Client: How does an antibody grip a site that mixes charged side chains with exposed aromatic rings? My target is the bacterial RNA-binding protein Hfq.

Target sequence: MAKSQINVQDQFLNKVRKEKIWVNVQLTTGKELEGYITSFDNFSLILKSSTDQLIYKHAISCISPYDKTGKFQTFEEKPGT

Starting heavy and light variable domains: VH: QVQLQQWGAGLLKPSETLSLTCAVYGGSDGMKIDSWIRQPPGKGLEWIGEIISGEKEHYNPSLKSRVTISVDTSKNQFSLKLSSVTAADTAVYYCARTTRRGNKVLSNNWGQGTLVTVSS VL: DVVMTQSPLSLPVTPGEPASISCRSSQSLLSSSGYNGLDWYLQKPGQSPQLLIYLASNRASGVPDRFSGSGSGTDFTLKISRVEAEDVGVYYCMQIYEYPDTFGQGTKVEIK

Here is the predicted structure of the unmutated complex.
């Protein structure tokens, strides 16, 4: 049946991973962790700072990239490319 | 308390490579922005570039082809190389570290500065 | 590059009086997150720059409350409510909104 739709989670996670963007991960408890996302699968991600932490996706409330310009976009197309 | 100490050769001939090192003592957890800034004698400040937590580099386009910033995480040091110098590169060079958590600056500290003179 | 223009370039002050420095950018520094990418630095004579205000209005740790920053978009102001002798030096605004980071030309504050 229908399966395919844009996976915004994977697009976002791949973009911050590939571009080495520092992120803030807010947990559902309100605790905040920061680092780089180095890998992820369907259930979890690895957040690296001084050490690695495994974070289960179901415990995450939001992920916010460090965004100096405020122009971060998951689905952007660069002009002239 | 965070302190930065910088060193490197202060007198260069044209075409040589400027090489400076900055050591960071102390500090806290957070996103680290390690930067180099220069100031020609009697003039204003110019941003050279930065490296974010040892991973993501950004350079002033005016210097991009000649500049490299690198990190030695084990020594808590970062360095600047600027190749093919000319008299226009004569300046006091500063290293700086800003540590952030979210939008809050936890600390911002600068090295003592190194005068680099490029002979004519 | 974003051009940062400071005024005045020279500001003689009398101790105990207020002082105000203006910084204008060639484009808006206001991010979609509601923050302005504008910092203020003081370089005292013979010293390295030190951060006073970050993101337009936040005082850095250890900075006296007589220093305040305001403004949004393209127009920013640093105020010193009562100038002290230790406040002399060159004040720089710096935008961190768009690479490369750029500084204003500096405002020299001195006791008259």
């Amino acid at each position: 049946m229908a399966k395919s739709q844009i996976n915004v989670q994977d697009q976002f996670l791949n973009k911050v991973r590939k571009e080495k963007i520092w992120v803030n991960v807010q947990l559902t408890t309100g605790k905040e962790l920061e680092g780089y996302i180095t890998s992820f699968d369907n259930f979890s991600l690895i957040l690296k700072s001084s050490t690695d932490q495994l974070i289960y996706k179901h415990a995450i409330s939001c992920i916010s990239p460090y965004d100096k310009t405020g122009k971060f976009q998951t689905f952007e197309e660069k002009p002239g490319t | 308390q965070v302190q930065l100490q910088q060193w490197g050769a202060g007198l260069l001939k044209p075409s040589e490579t400027l090489s400076l090192t900055c050591a960071v003592y102390g500090g806290s957890d957070g996103m680290k922005i390690d930067s180099w800034i220069r100031q020609p004698p009697g003039k204003g400040l110019e941003w050279i570039g930065e490296i974010i937590s040892g991973e993501k580099e950004h350079y002033n386009p005016s210097l991009k082809s000649r500049v490299t910033i690198s990190v030695d995480t084990s020594k808590n040091q970062f360095s600047l190389k600027l190749s093919s110098v000319t008299a226009a590169d004569t300046a006091v060079y500063y290293c700086a570290r800003t540590t952030r958590r979210g939008n809050k600056v936890l600390s911002n500290n600068w090295g003592q500065g190194t005068l680099v003179t490029v002979s004519s | 590059d974003v051009v940062m223009t400071q005024s005045p370039l020279s500001l003689p002050v009398t101790p105990g009086e207020p002082a105000s420095i203006s910084c204008r950018s060639s484009q808006s520094l206001l991010s979609s997150s509601g923050y302005n990418g504008l910092d203020w630095y003081l370089q005292k004579p013979g010293q390295s720059p030190q951060l006073l205000i970050y993101l337009a209005s936040n005082r850095a740790s250890g900075v006296p409350d007589r220093f305040s920053g305001s403004g949004s978009g393209t127009d920013f102001t640093l105020k010193i409510s009562r100038v002290e002798a230790e406040d002399v030096g060159v004040y720089y605004c710096m935008q961190i909104y768009e690479y490369p980071d750029t500084f204003g030309q500096g405002t020299k504050v001195e006791i008259k």

Consultant: It has to pair charges and cover rings without stranding polar groups away from water. Every structure and binding effect here is a computational prediction, with no experimental measurement behind it. Numbering is sequential along each chain. Antibody residues are marked heavy or light, and unmarked ones belong to Hfq.

Client: What happens with heavy L106->E and light S33->N?

Consultant: Computed binding goes up, and this mutant becomes the parent sequence. Heavy position 106 has no stable contact before or after, and light N33 only grazes G70. Elsewhere, heavy I33 and heavy E50 settle against K68 and heavy R101 pairs with E32, while heavy G102 loses its backbone hydrogen bond to E34. The benefit may be indirect.

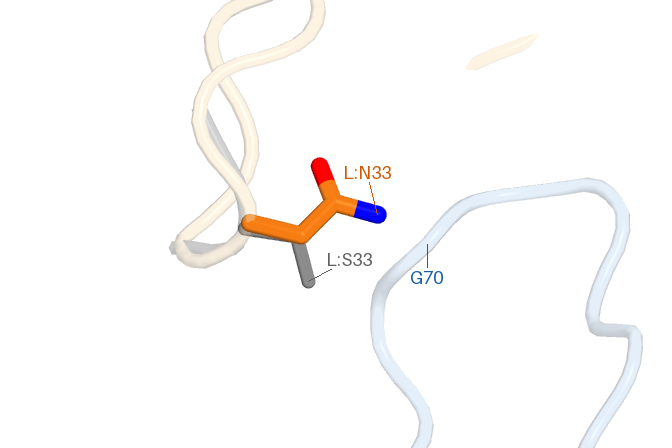
Light S33->N near G70, with the old binder overlaid on the new pose; close-ups show old side chains gray, new ones orange and target residues blue. Here and below, any dashes link polar atoms that lie close in one sampled model; only those that persist from model to model count as bonds in the text.

Client: And heavy I33->W?

Consultant: It scores far below the parent sequence. The isoleucine rests against K68, whereas the tryptophan mutant has no reliable pose. The large ring probably crowds the space around that lysine.

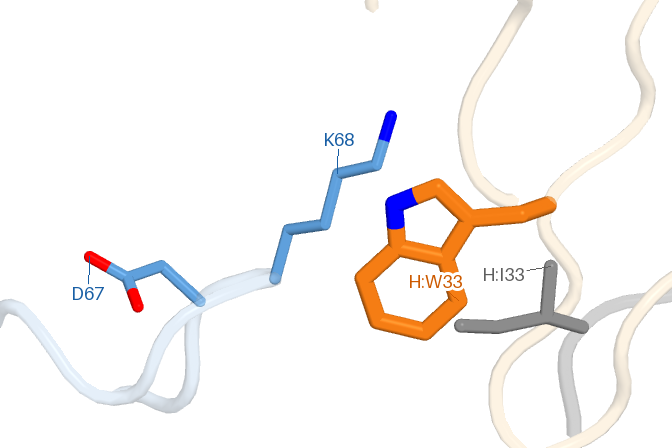
Heavy I33->W with D67 and K68.

Client: What about heavy M31->Y with heavy R100->E?

Consultant: The pair is predicted to be strongly deleterious. The methionine lies against W22 and Y66, and the arginine hydrogen-bonds to the K68 backbone. The mutant cannot be placed confidently, so either a stiffer ring or the charge reversal could be responsible.

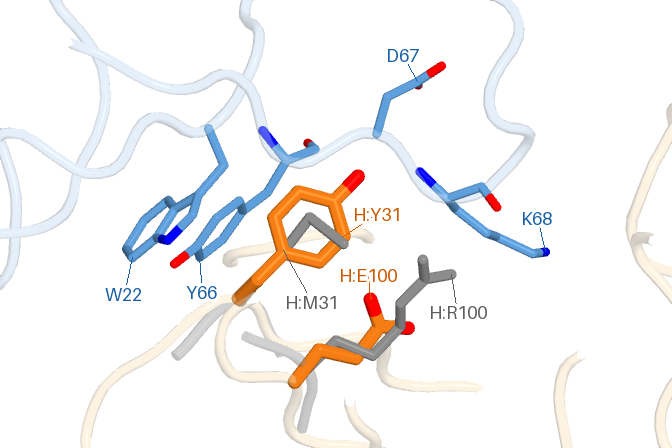
Heavy M31->Y and heavy R100->E, overlaid on the earlier pose, with W22, Y66, D67 and K68.

Client: How do heavy G102->N and light S32->H fare?

Consultant: They score above the parent sequence and are both kept. The glycine hardly reaches Y66, but asparagine packs there and hydrogen-bonds to N24 and Y66. Histidine trades the serine's bond to Q73 for one to the G70 backbone, and leans on K71 and Q73. The added polar coverage plausibly outweighs losing the heavy R101 salt bridge and heavy M31's contact with Y66.

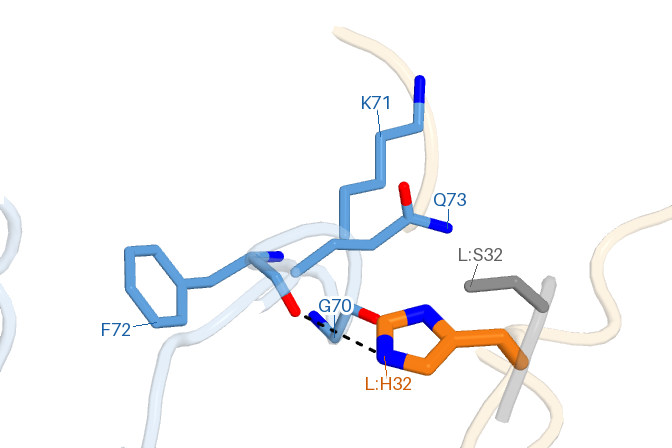
Light S32->H with G70, K71, F72 and Q73.

Client: Suppose I make heavy S53->P and light Y99->R.

Consultant: Computed binding drops sharply. Proline keeps the serine's contacts with W22 and Y36, but neighboring heavy I52 loses its backbone bond to Y36. Arginine swaps the tyrosine's packing on K68 and T69 for a salt bridge with D67, bringing positive charge close to K68. Repulsion or backbone strain could explain the drop.

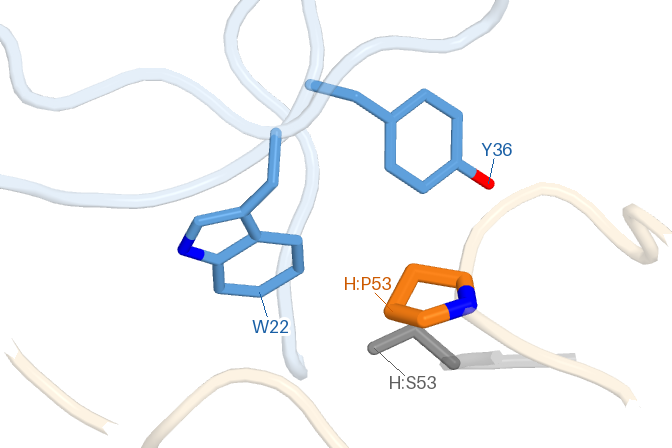
Heavy S53->P with W22 and Y36.

Client: And heavy G30->K with heavy R100->P?

Consultant: This mutant scores well below the parent sequence. Lysine reaches E34, which the glycine only brushes. Proline meets Y66 but cannot supply the arginine's bond to the K68 backbone. Heavy I33, heavy E50 and heavy I52 all stop packing on K68, which the new contacts apparently cannot offset.

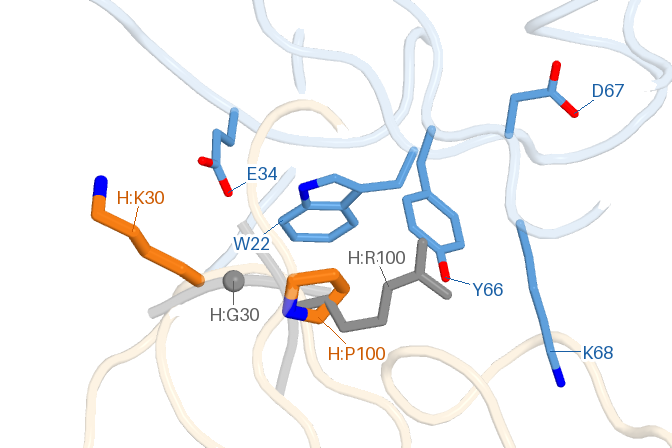
Heavy R100->P and heavy G30->K with W22, E34, Y66, D67 and K68.

Client: What do heavy R101->L and light I96->V do?

Consultant: They are predicted to be highly deleterious, leaving no dependable pose. The arginine only skims E34, although its charge may suit that acidic neighborhood. The isoleucine touches K68, and the shorter valine might leave a gap.

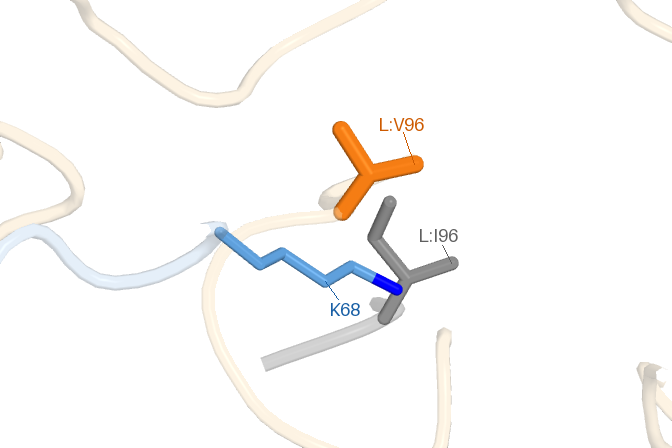
Light I96->V with K68.

Client: How about heavy E55->D and heavy R100->Q?

Consultant: Computed binding falls steeply, and the pose becomes uncertain. The glutamate forms salt bridges with K20 and K48 while lying against Y36, and aspartate may be too short for that. Glutamine might also miss the K68 backbone that arginine reaches.

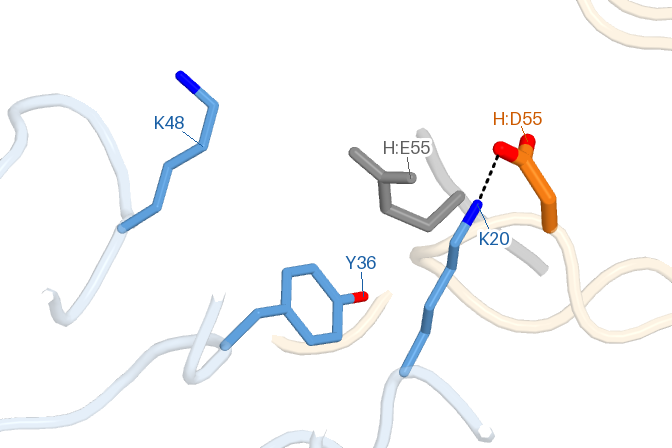
Heavy E55->D with K20, Y36 and K48.

Client: What about light Y97->W alone?

Consultant: It scores far below the parent sequence. Tryptophan keeps the tyrosine's contact with K71 and adds T69, yet heavy I52 leaves K68 and heavy E55 loses its salt bridge with K48. The larger ring may nudge the whole antibody out of position.

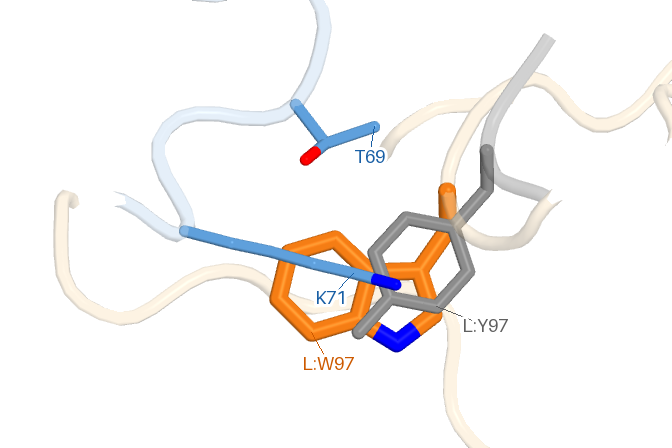
Light Y97->W with T69 and K71.

Client: And heavy K32->L?

Consultant: The mutation is predicted to be beneficial and joins the parent sequence. Neither side chain has a lasting contact with Hfq, but heavy M31 and heavy R100 now press against K68, while heavy N102 loses its bond to Y66. Leucine may reshape its loop, or removing positive charge may ease the approach to K68.

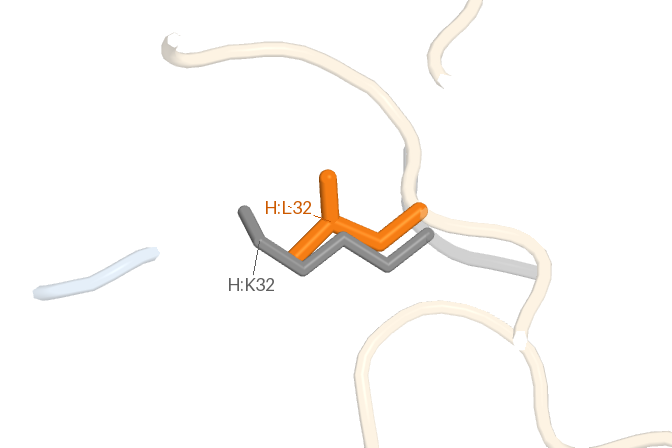
Heavy K32->L, with no target residue close enough to draw.

Client: What comes of light Y35->W with light Y97->L?

Consultant: Computed binding goes down a long way. Tryptophan reaches K68, T69 and G70, where the tyrosine has no stable contact. Leucine touches T69 but gives up the packing and backbone bond to K71. Heavy M31 and heavy R100 also lose their packing on K68, so the new contacts seem to displace more useful ones.

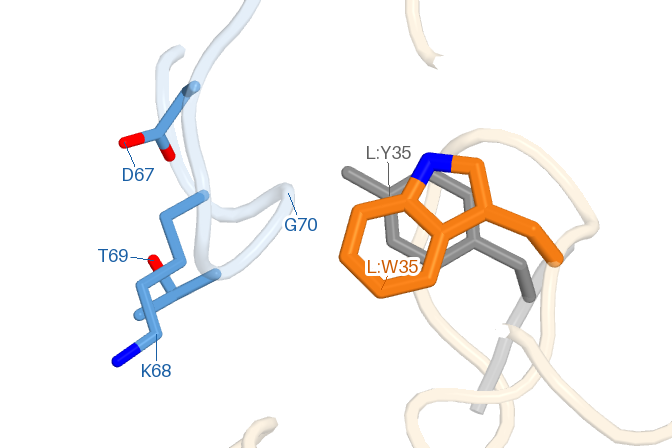
Light Y35->W with D67, K68, T69 and G70.

Client: How do heavy K56->A and heavy N103->Q compare?

Consultant: They score above the parent sequence, so both carry forward. Alanine gives up the lysine's bond to the E19 backbone and sits against K20, perhaps relieving repulsion between the lysines. Glutamine keeps the asparagine's contact with Y66, though heavy N102 lets go of N24 and Y66. Neither mutation can be credited separately.

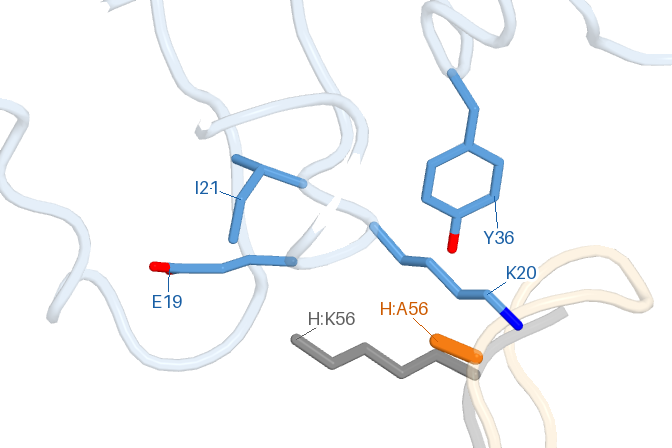
Heavy K56->A with E19, K20, I21 and Y36.

Client: And heavy R100->P with heavy N102->D?

Consultant: The prediction is strongly deleterious, with no trustworthy pose. Proline removes the side chain that bonds to the K68 backbone. The asparagine now makes a backbone hydrogen bond with E34, and aspartate there could repel that glutamate.

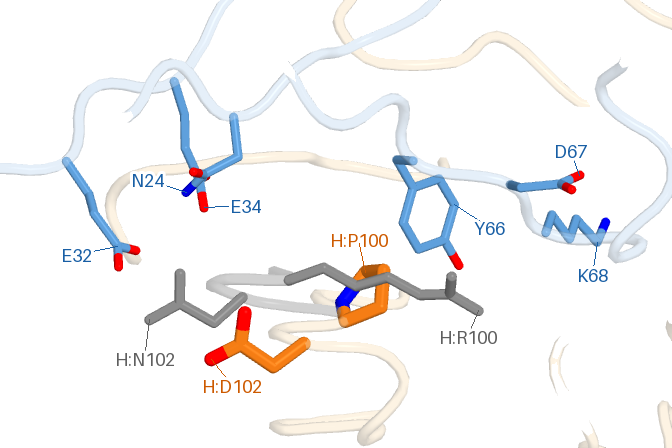
Heavy N102->D and heavy R100->P with N24, E32, E34, Y66, D67 and K68.

Client: What about light Y99->F and light D101->E?

Consultant: Computed binding goes down markedly. Phenylalanine preserves the tyrosine's contact with T69, but the longer acid pairs with K71 instead of K68. The pose shifts, and heavy M31, heavy E50 and heavy I52 lose their packing on K68. The acid's reach may matter as well as its charge.

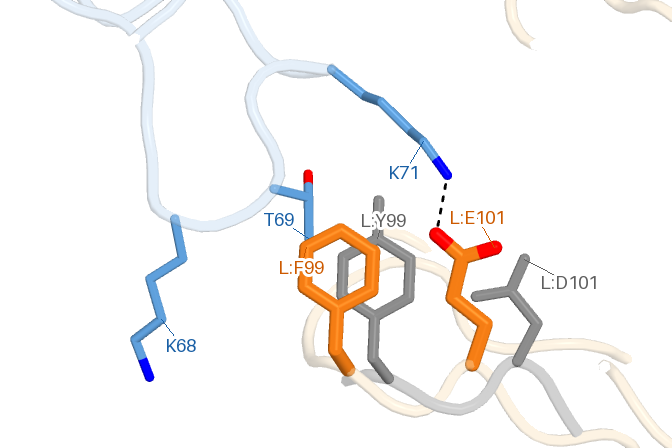
Light Y99->F and light D101->E with K68, T69 and K71.

Client: Suppose I combine heavy Q103->Y and light D101->K.

Consultant: That scores far below the parent sequence. Tyrosine touches Y66 as the glutamine does, but lysine forfeits the salt bridge with K68 and finds no stable partner. Heavy M31, heavy I33 and heavy E50 also stop packing on K68, making the charge reversal the likelier cause.

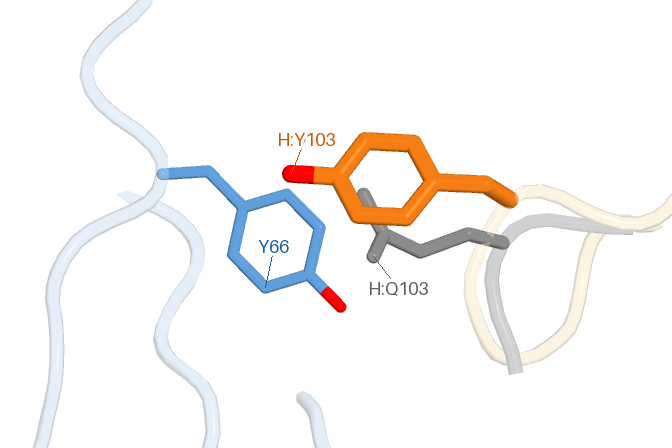
Heavy Q103->Y with Y66, the old binder overlaid on the new pose.

Client: And heavy Q103->L with light E98->S?

Consultant: Together they are predicted to be very deleterious. Leucine meets G70 instead of Y66, and serine loses the glutamate's salt bridge with K71. New hydrogen bonds elsewhere, to S50 and the G70 backbone, apparently do not compensate.

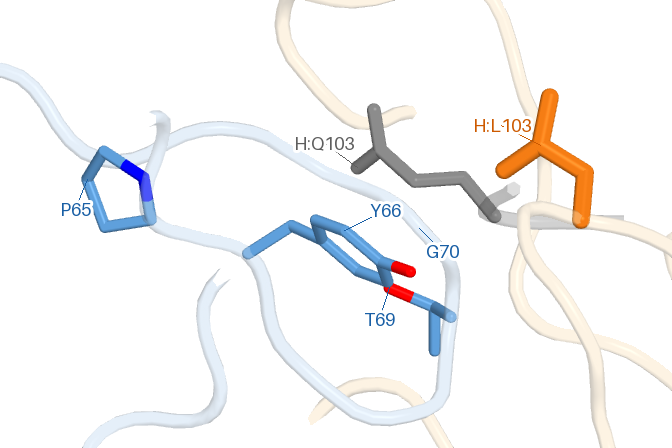
Heavy Q103->L with P65, Y66, T69 and G70.

Client: Which design is best overall?

Consultant: The one combining heavy K32->L, heavy K56->A, heavy G102->N, heavy N103->Q and heavy L106->E with light S32->H and light S33->N. It scores far above the start, with a confidently predicted interface.

Final sequences: VH: QVQLQQWGAGLLKPSETLSLTCAVYGGSDGMLIDSWIRQPPGKGLEWIGEIISGEAEHYNPSLKSRVTISVDTSKNQFSLKLSSVTAADTAVYYCARTTRRNQKVESNNWGQGTLVTVSS VL: DVVMTQSPLSLPVTPGEPASISCRSSQSLLSHNGYNGLDWYLQKPGQSPQLLIYLASNRASGVPDRFSGSGSGTDFTLKISRVEAEDVGVYYCMQIYEYPDTFGQGTKVEIK

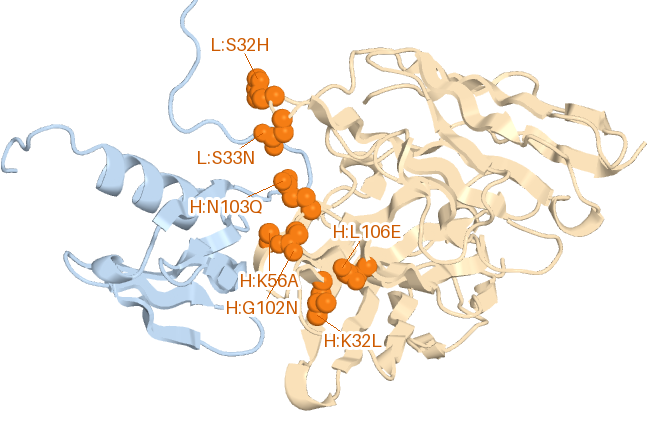
The final complex, with Hfq pale blue, the antibody pale orange and side chains that differ from the start as orange spheres.

Client: So what does this target want from a binder?

Consultant: The predictions favor enclosing K68. Heavy E50 and light D101 meet its charge with acids, heavy M31, heavy I33, heavy I52 and light I96 pack against it with aliphatic side chains, and heavy R100 bonds to its backbone. Around K71 they favor an acid at light 98, tyrosines at light 97 and 99, and a polar ring at light 32. Heavy M31, heavy E55 and heavy Q103 cover W22, Y36 and Y66 respectively, with a small neutral residue at heavy 56 beside K20.

They disfavor tryptophan at heavy 33 or light 97. Judging less certainly from paired mutations, avoid replacing heavy R100, changing the acids' length or charge, and adding positive charge beside K68. Above all, be wary of new contacts that come at the cost of the packing around that lysine.